# Side-chain replacements in a minibinder against an Arthrobacter response regulator receiver protein

The binder covered a largely helical surface on the response regulator receiver protein of Arthrobacter crystallopoietes. Aromatic and aliphatic side chains made up much of this surface, with polar residues and loops around them.

Target sequence: MLWRQGLVMSGRDALELARDAFREQAWGQAYARFGVADSDSRLAPADLELYARASFLTGRDDACVSLLDRAYHQLLDSGEHEQAAECAFWLGFNLINRGEMAQAGGWLARAEKLVPATPDDSPIRGLLLVPAACRHSCRATVPAPSSSSPWPAGLAAPRGSRS

Starting binder, 86 residues: MREVIRKIVEFASIFYPKSKETFLFIFHLLFLYGVEYDPDISRIFSNEDLRSEFARRLQDYLETHPDYSVDEAVDFLEDVIDEILR

Predicted complex (target, then binder):
């Protein structure tokens, strides 16, 4: 008997269990069950995003980055430019948190290139200012301790006409 | 610390007002703040067990308190951070 036939349980069953585990905040179980579902069939971008989130929340940063990369490319191929830009942003943000600045810059640039294809009121237009402003400020000389806010004021503006 | 947490909650609420995504945005903003300015907070996110526990506590709070105020969320975050870093 071929060992590949021992996988009688469908990827759909594993996927339903993964989504249930995620809703129940059992992210370790969600990560494991999304892994089973992923080995059985190609995950849609929405499920890749949950899988990436479960990976991140359990400290599996490399898996998170890889899964967001896959979601980004699927979303880009289907013309979902705002969602693709969001994946690139979160991927870049994850890399900043890990100190991987060169790679993070590349992903943030990918997100920025998609901005013209997003609605003018898209949250991504405001979100892209946060890592750039903080990274620029931190890489410059540490300013005098008189600073009252760690965040640029412009990033607090209402959603919409931000550019 | 309390003032930073307040700014993070207020800032996240502008972009993701009281949605399931608000939890993730607060989580990432606090992580970024820890990496840049606060090594104790950074330790929460560099330890897999602490990261997962903080995430569970935060998401559970937001899901069971859908009408939380900024002050309530700030109080909660301070308590969880202090407890985890104990």
């Amino acid at each position: 008997m071929l060992w590949r036939q021992g996988l009688v349980m469908s990827g759909r069953d594993a996927l339903e269990l993964a989504r249930d585990a995620f809703r129940e905040q059992a992210w370790g179980q969600a990560y494991a069950r999304f892994g089973v579902a992923d080995s059985d069939s190609r995950l849609a971008p929405a499920d890749l995003e949950l899988y990436a989130r479960a990976s991140f929340l359990t400290g599996r940063d490399d898996a998170c980055v890889s899964l967001l990369d896959r979601a980004y490319h699927q979303l880009l191929d289907s013309g979902e430019h705002e969602q693709a830009a969001e994946c690139a942003f979160w991927l870049g943000f994850n890399l900043i948190n890990r100190g991987e600045m060169a790679q993070a810059g590349g992903w943030l640039a990918r997100a920025e290139k998609l901005v013209p294809a997003t609605p003018d009121d898209s949250p991504i237009r405001g979100l892209l200012l946060v890592p750039a402003a903080c990274r620029h400020s931190c890489r410059a000389t540490v300013p005098a301790p008189s600073s009252s806010s760690p965040w640029p004021a412009g990033l607090a503006a209402p959603r919409g006409s931000r550019s | 610390m309390r003032e930073v947490i307040r700014k993070i909650v207020e800032f996240a609420s502008i972009f993701y007002p009281k949605s399931k995504e608000t939890f993730l945005f607060i989580f990432h903003l606090l992580f970024l703040y820890g990496v840049e300015y606060d090594p104790d907070i950074s330790r929460i996110f560099s330890n897999e067990d602490l990261r997962s526990e903080f995430a569970r506590r935060l998401q559970d709070y937001l899901e069971t308190h859908p009408d939380y105020s900024v002050d309530e969320a700030v109080d909660f975050l301070e308590d969880v951070i202090d407890e985890i870093l104990r």

All structures and binding effects described here were inferred by computation, and none was observed experimentally. Each mutant was made from the baseline, the best design up to that point, and compared with it. Replacements always refer to the binder.

## Helices 2 and 4

The double replacement L24N/R56W lowered predicted binding sharply. Binder Leu24 had rested on target Arg53 and Phe56, while binder Arg56 only grazed target Gln25 and Trp27. The mutant could not be placed reliably. Putting a polar amide against an aromatic surface may have been costly, but the two replacements could not be assessed separately.

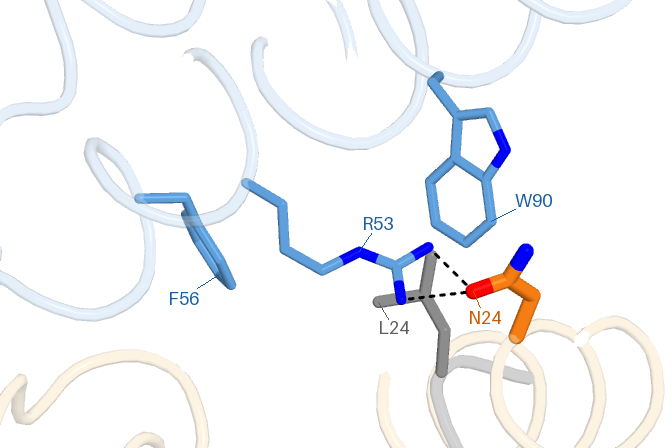
L24N beside target Arg53, Phe56 and Trp90, with the old side chain gray, the new one orange and target residues blue. The close-ups each come from a single predicted structure, whose polar contacts are dashed; the discussion ignores those that don't recur across predictions.

With E48N in the sequence, computed affinity was essentially unchanged. Glu48, in binder helix 4, had lain against target Gly59, and the shorter, neutral asparagine met target Thr58 instead. The negative charge thus appeared dispensable in this design, although the baseline kept Glu48.

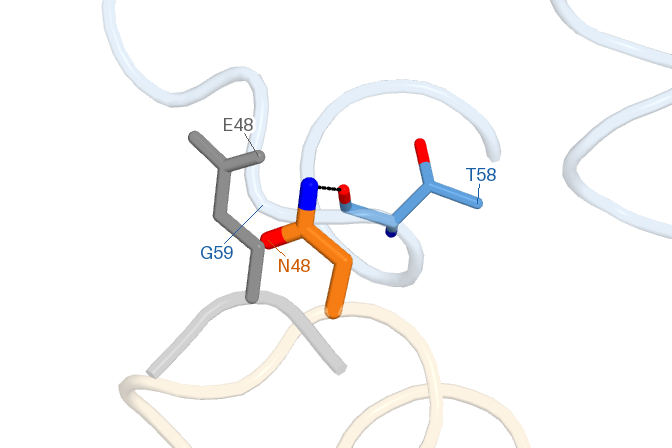
E48N with target Thr58 and Gly59.

Modelled binding after Y37F was weaker than that of the baseline. Both rings, in helix 2, made only glancing contact with target Cys138. However, the binder shifted, separating its Leu29 from target Trp151 and its Glu36 from target Cys138. Any role of the tyrosine hydroxyl was therefore probably indirect.

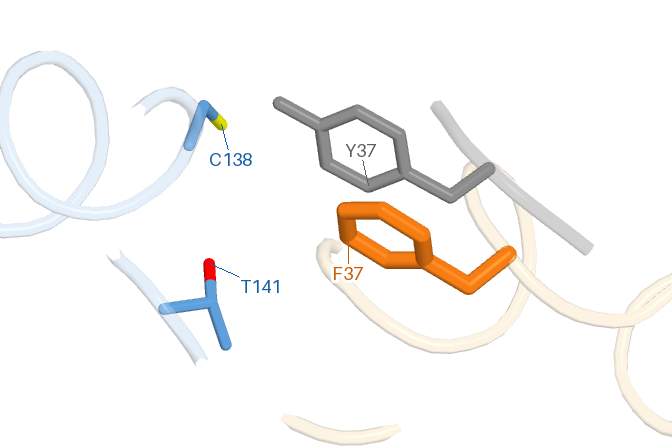
Y37F near target Cys138 and Thr141, with the old binder superimposed on the new pose.

Helix 2 was next altered by F25V/L32M, and the predicted grip on the target tightened. Binder Phe25 had packed against target Trp90 and Leu127, which the smaller valine scarcely reached. Methionine preserved the contacts of binder Leu32 with target Cys134 and Trp151 and extended to target Phe93 and Ile96. Its flexible chain may have suited this broad nonpolar patch, but the pose also moved, and neither replacement was tested alone. Both entered the baseline.

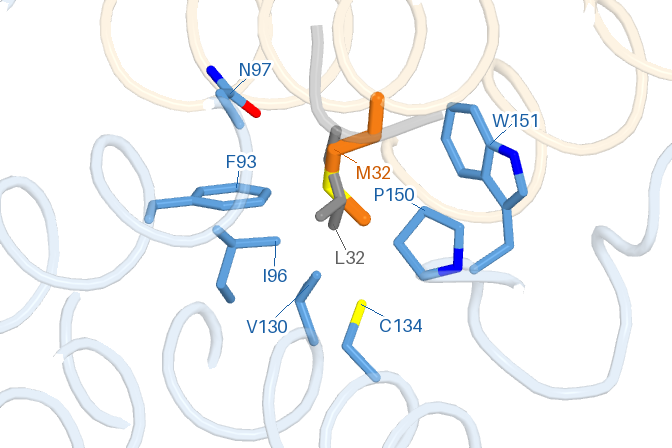
L32M among target Phe93, Ile96, Cys134 and Trp151.

G34D reduced predicted binding. Neither glycine nor aspartate at this helix 2 position made lasting contact with the target. The binder nevertheless moved, and its Phe15 exchanged target Val130 for Leu129. Direct contacts did not explain the loss, which may have reflected a local backbone preference for glycine.

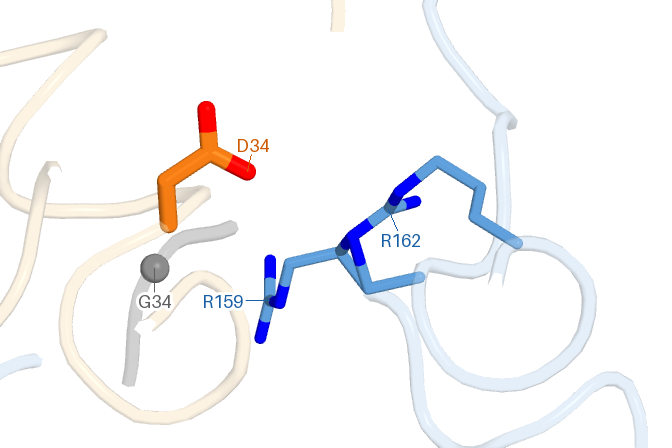
G34D with target Arg159 and Arg162.

Once F31L was introduced, computed affinity was lower. Leucine touched target Phe56 and Asn97, as binder Phe31 had, but in the shifted pose binder Ser52 lost its hydrogen bond to the backbone of target Leu57. The broader aromatic ring probably seated helix 2 more effectively.

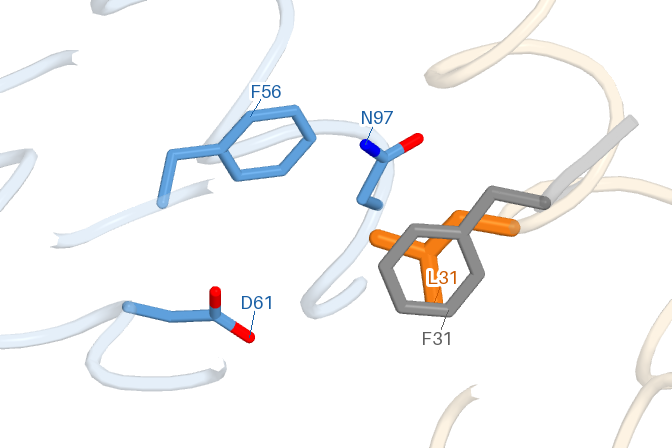
F31L with target Phe56, Asp61 and Asn97.

After R51F, modelled binding fell far below that of the baseline. Arg51, in binder helix 4, had formed a hydrogen bond to the backbone of target Phe56 and a salt bridge with target Asp61, while lying against target Leu57 and Gly59. Phenylalanine could supply neither polar interaction, which plausibly explained why no dependable pose emerged.

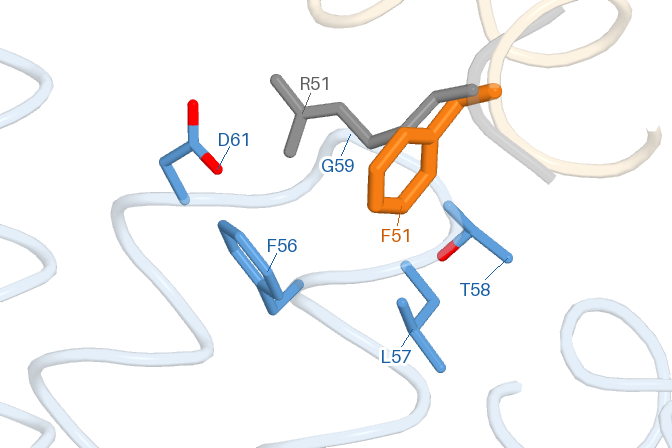
R51F near target Phe56, Leu57, Gly59 and Asp61, with the mutant superimposed on the earlier pose.

## Helix 1

The replacement F11L strengthened the binder's predicted hold. Binder Phe11 had contacted target Val130, whereas leucine settled against target Cys134 and Trp151. Binder Leu29 also reached target Cys134, and binder Gln59 gained a hydrogen bond to target Gln25. The smaller hydrophobic side chain seemed to fit this patch better, and Leu11 was carried forward.

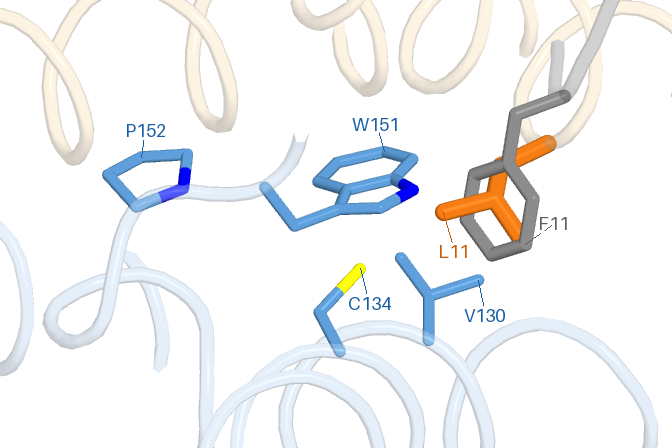
F11L with target Val130, Cys134, Trp151 and Pro152.

## The surface around target Trp27, Phe56 and Leu57

A55N greatly lowered predicted binding. The methyl group of binder Ala55, in helix 4, had sat against target Trp27, and the mutant yielded no reliable complex. A larger, polar side chain was probably hard to accommodate so close to the indole ring.

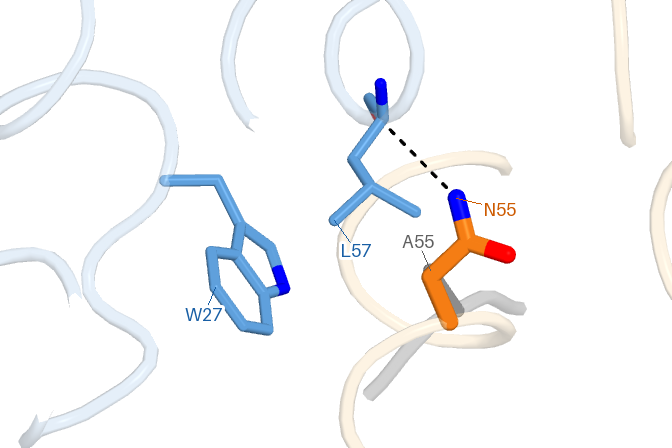
A55N beside target Trp27 and Leu57.

With F27M in place, computed affinity stayed about the same. Binder Phe27 had spanned target Phe56 and Leu57, but methionine retained only Phe56. As the pose adjusted, binder Lys20 moved away from the like charge of target Arg53, and binder Glu21 formed a salt bridge with that arginine. These changes may have offset the lost packing. The baseline retained Phe27.

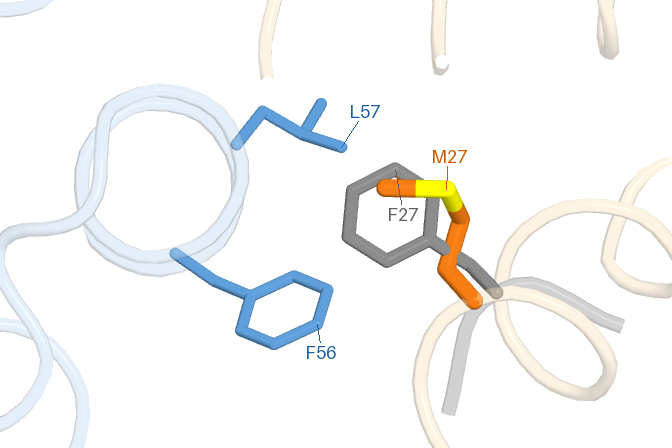
F27M against target Phe56 and Leu57.

Modelled binding after A55K/R56Q was much poorer than that of the baseline, and the pose could not be established. Binder Ala55 had packed on target Trp27, and binder Arg56 on target Gln25 and Trp27. As with A55N, crowding at position 55 was a plausible cause, though the loss of the arginine may have contributed.

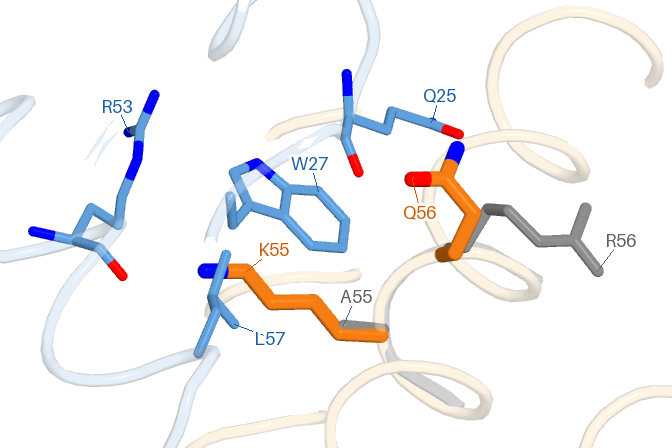
A55K/R56Q near target Gln25, Trp27, Arg53 and Leu57, with the mutant superimposed on the earlier pose.

When the binder carried L24W, its predicted grip tightened. In the baseline, binder Leu24 contacted target Arg53 and Trp90. Tryptophan kept both and also covered target Phe56 and Leu57, suggesting that its broad ring filled space that leucine had left open. In the adjusted pose, binder Val25 met target Val130, and binder Lys20 withdrew from target Arg53. Trp24 joined the baseline.

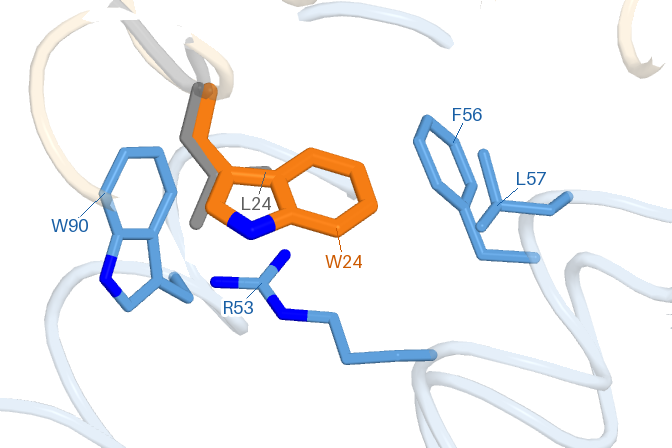
L24W among target Arg53, Phe56, Leu57 and Trp90.

Q59H decreased predicted binding. Gln59, in binder helix 4, had both touched and hydrogen-bonded to target Gln25. Histidine kept the contact without the bond, and binder Asp60 lost its own hydrogen bond to that residue as the pose shifted. The flexible amide apparently met this polar edge better than a rigid ring did.

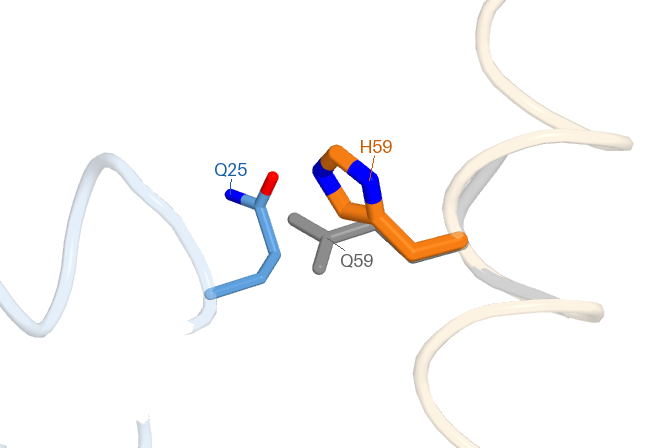
Q59H beside target Gln25, with the old binder superimposed on the new pose.

When F27M was introduced into the Trp24 baseline, computed affinity was lower. Methionine again kept target Phe56 and lost Leu57, but this time no new salt bridge accompanied it, and binder Phe15 slid from target Gly126 and Leu127 to Leu129 and Ala133. The cost of this replacement therefore seemed to depend on the surrounding sequence.

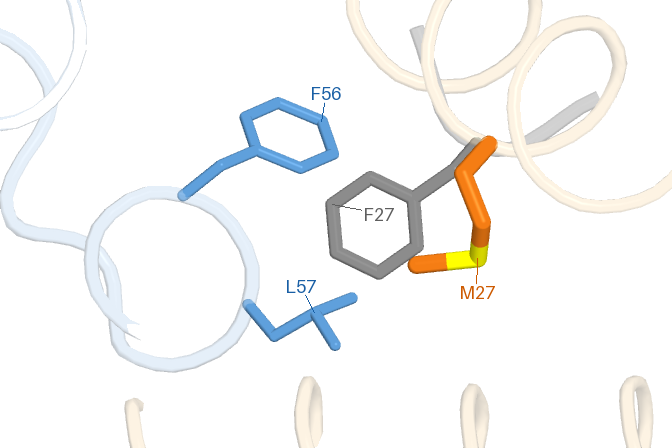
F27M in the Trp24 background, with target Phe56 and Leu57.

## Helix 1, the adjoining loop and the start of helix 2

After E3P, modelled binding was far weaker than that of the baseline. Neither residue at binder position 3 engaged the target consistently, yet the pose changed and binder Trp24 lost target Phe56. Proline may have disturbed the start of helix 1, but the mixed contact changes did not account for so large an effect.

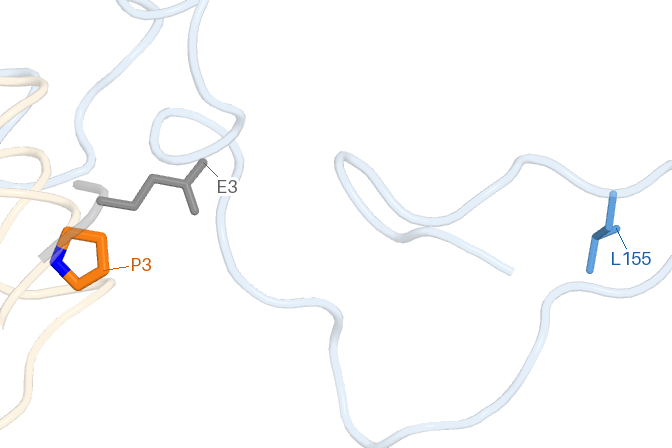
E3P with target Leu155.

The replacement F15Y loosened the binder's predicted hold. Phe15, in the loop after helix 1, had packed on target Gly126 and Leu127. Tyrosine kept Gly126 but traded Leu127 for Val130, while binder Val25 lost that same target valine. The added hydroxyl may have been a poor match for this nonpolar surface.

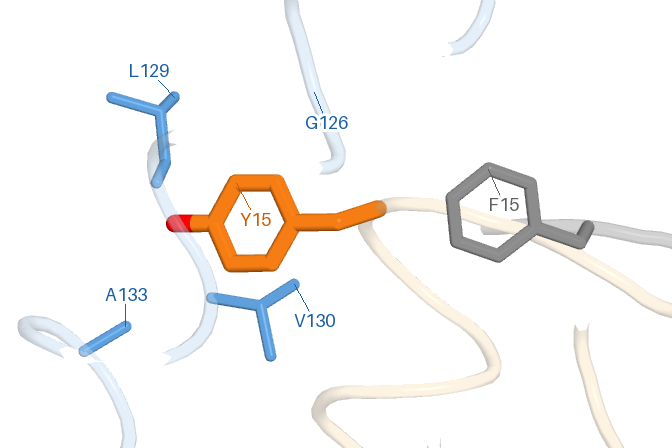
F15Y near target Gly126, Leu129, Val130 and Ala133, with the old binder superimposed on the new pose.

F23Y/V25F reduced predicted binding. Binder Phe23 had made no persistent target contact, and tyrosine only brushed target Phe22 and Arg53. At binder position 25, phenylalanine regained target Trp90 and Leu127 in place of valine's contact with Val130, while binder Glu21 lost target Pro123 and Leu127. The restored ring may have crowded its neighbors, but its effect could not be separated from that of Tyr23.

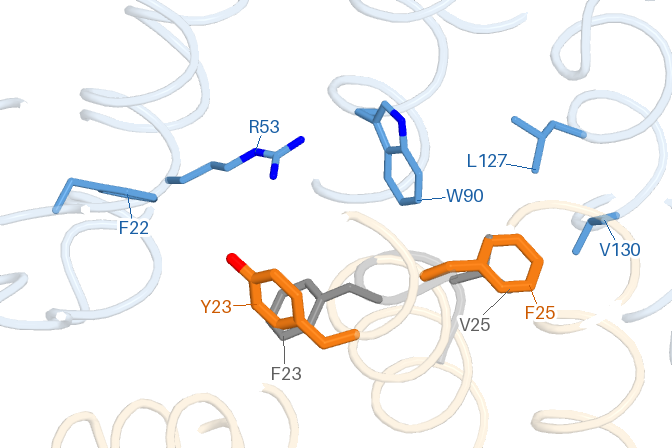
F23Y/V25F with target Phe22, Arg53, Trp90, Leu127 and Val130.

## The complete interface

The best design combined F11L/L24W/F25V/L32M. It was predicted to bind far better than the starting binder, and its interface was modelled with confidence.

Final binder: MREVIRKIVELASIFYPKSKETFWVIFHLLFMYGVEYDPDISRIFSNEDLRSEFARRLQDYLETHPDYSVDEAVDFLEDVIDEILR

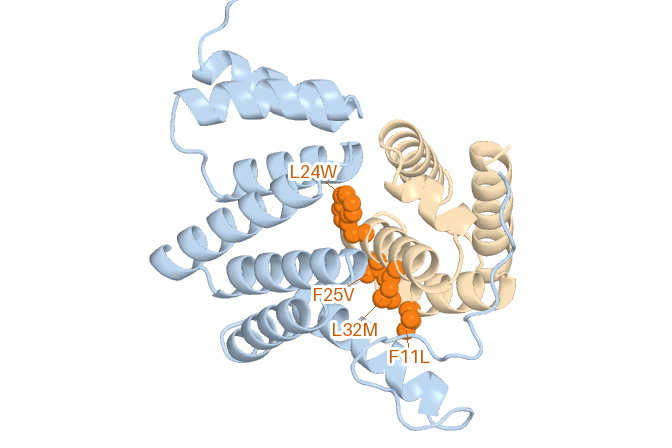
The final complex, with the target pale blue, the binder pale orange and side chains differing from the start shown as orange spheres.

The predictions favored a hydrophobic center carried by binder helix 2. Large aromatic side chains suited binder positions 24, 27 and 31 around target Phe56, and binder His28, which was never varied, lay against target Phe56, Trp90, Phe93 and Asn94. Toward target Val130 and Trp151, the preferred design used aliphatic side chains: leucine at binder position 11 and, as a pair, valine at 25 and methionine at 32. Phenylalanine was favored over tyrosine at binder position 15.

On helix 4, the predictions favored Arg51 to engage target Asp61 and the Phe56 backbone, a small Ala55 beside target Trp27, and Gln59 to hydrogen-bond with target Gln25. They argued against removing those polar interactions or placing larger polar residues at position 55. They also disfavored proline at binder position 3, aspartate at 34 and phenylalanine at 37, although these positions had little or no direct contact with the target when tested.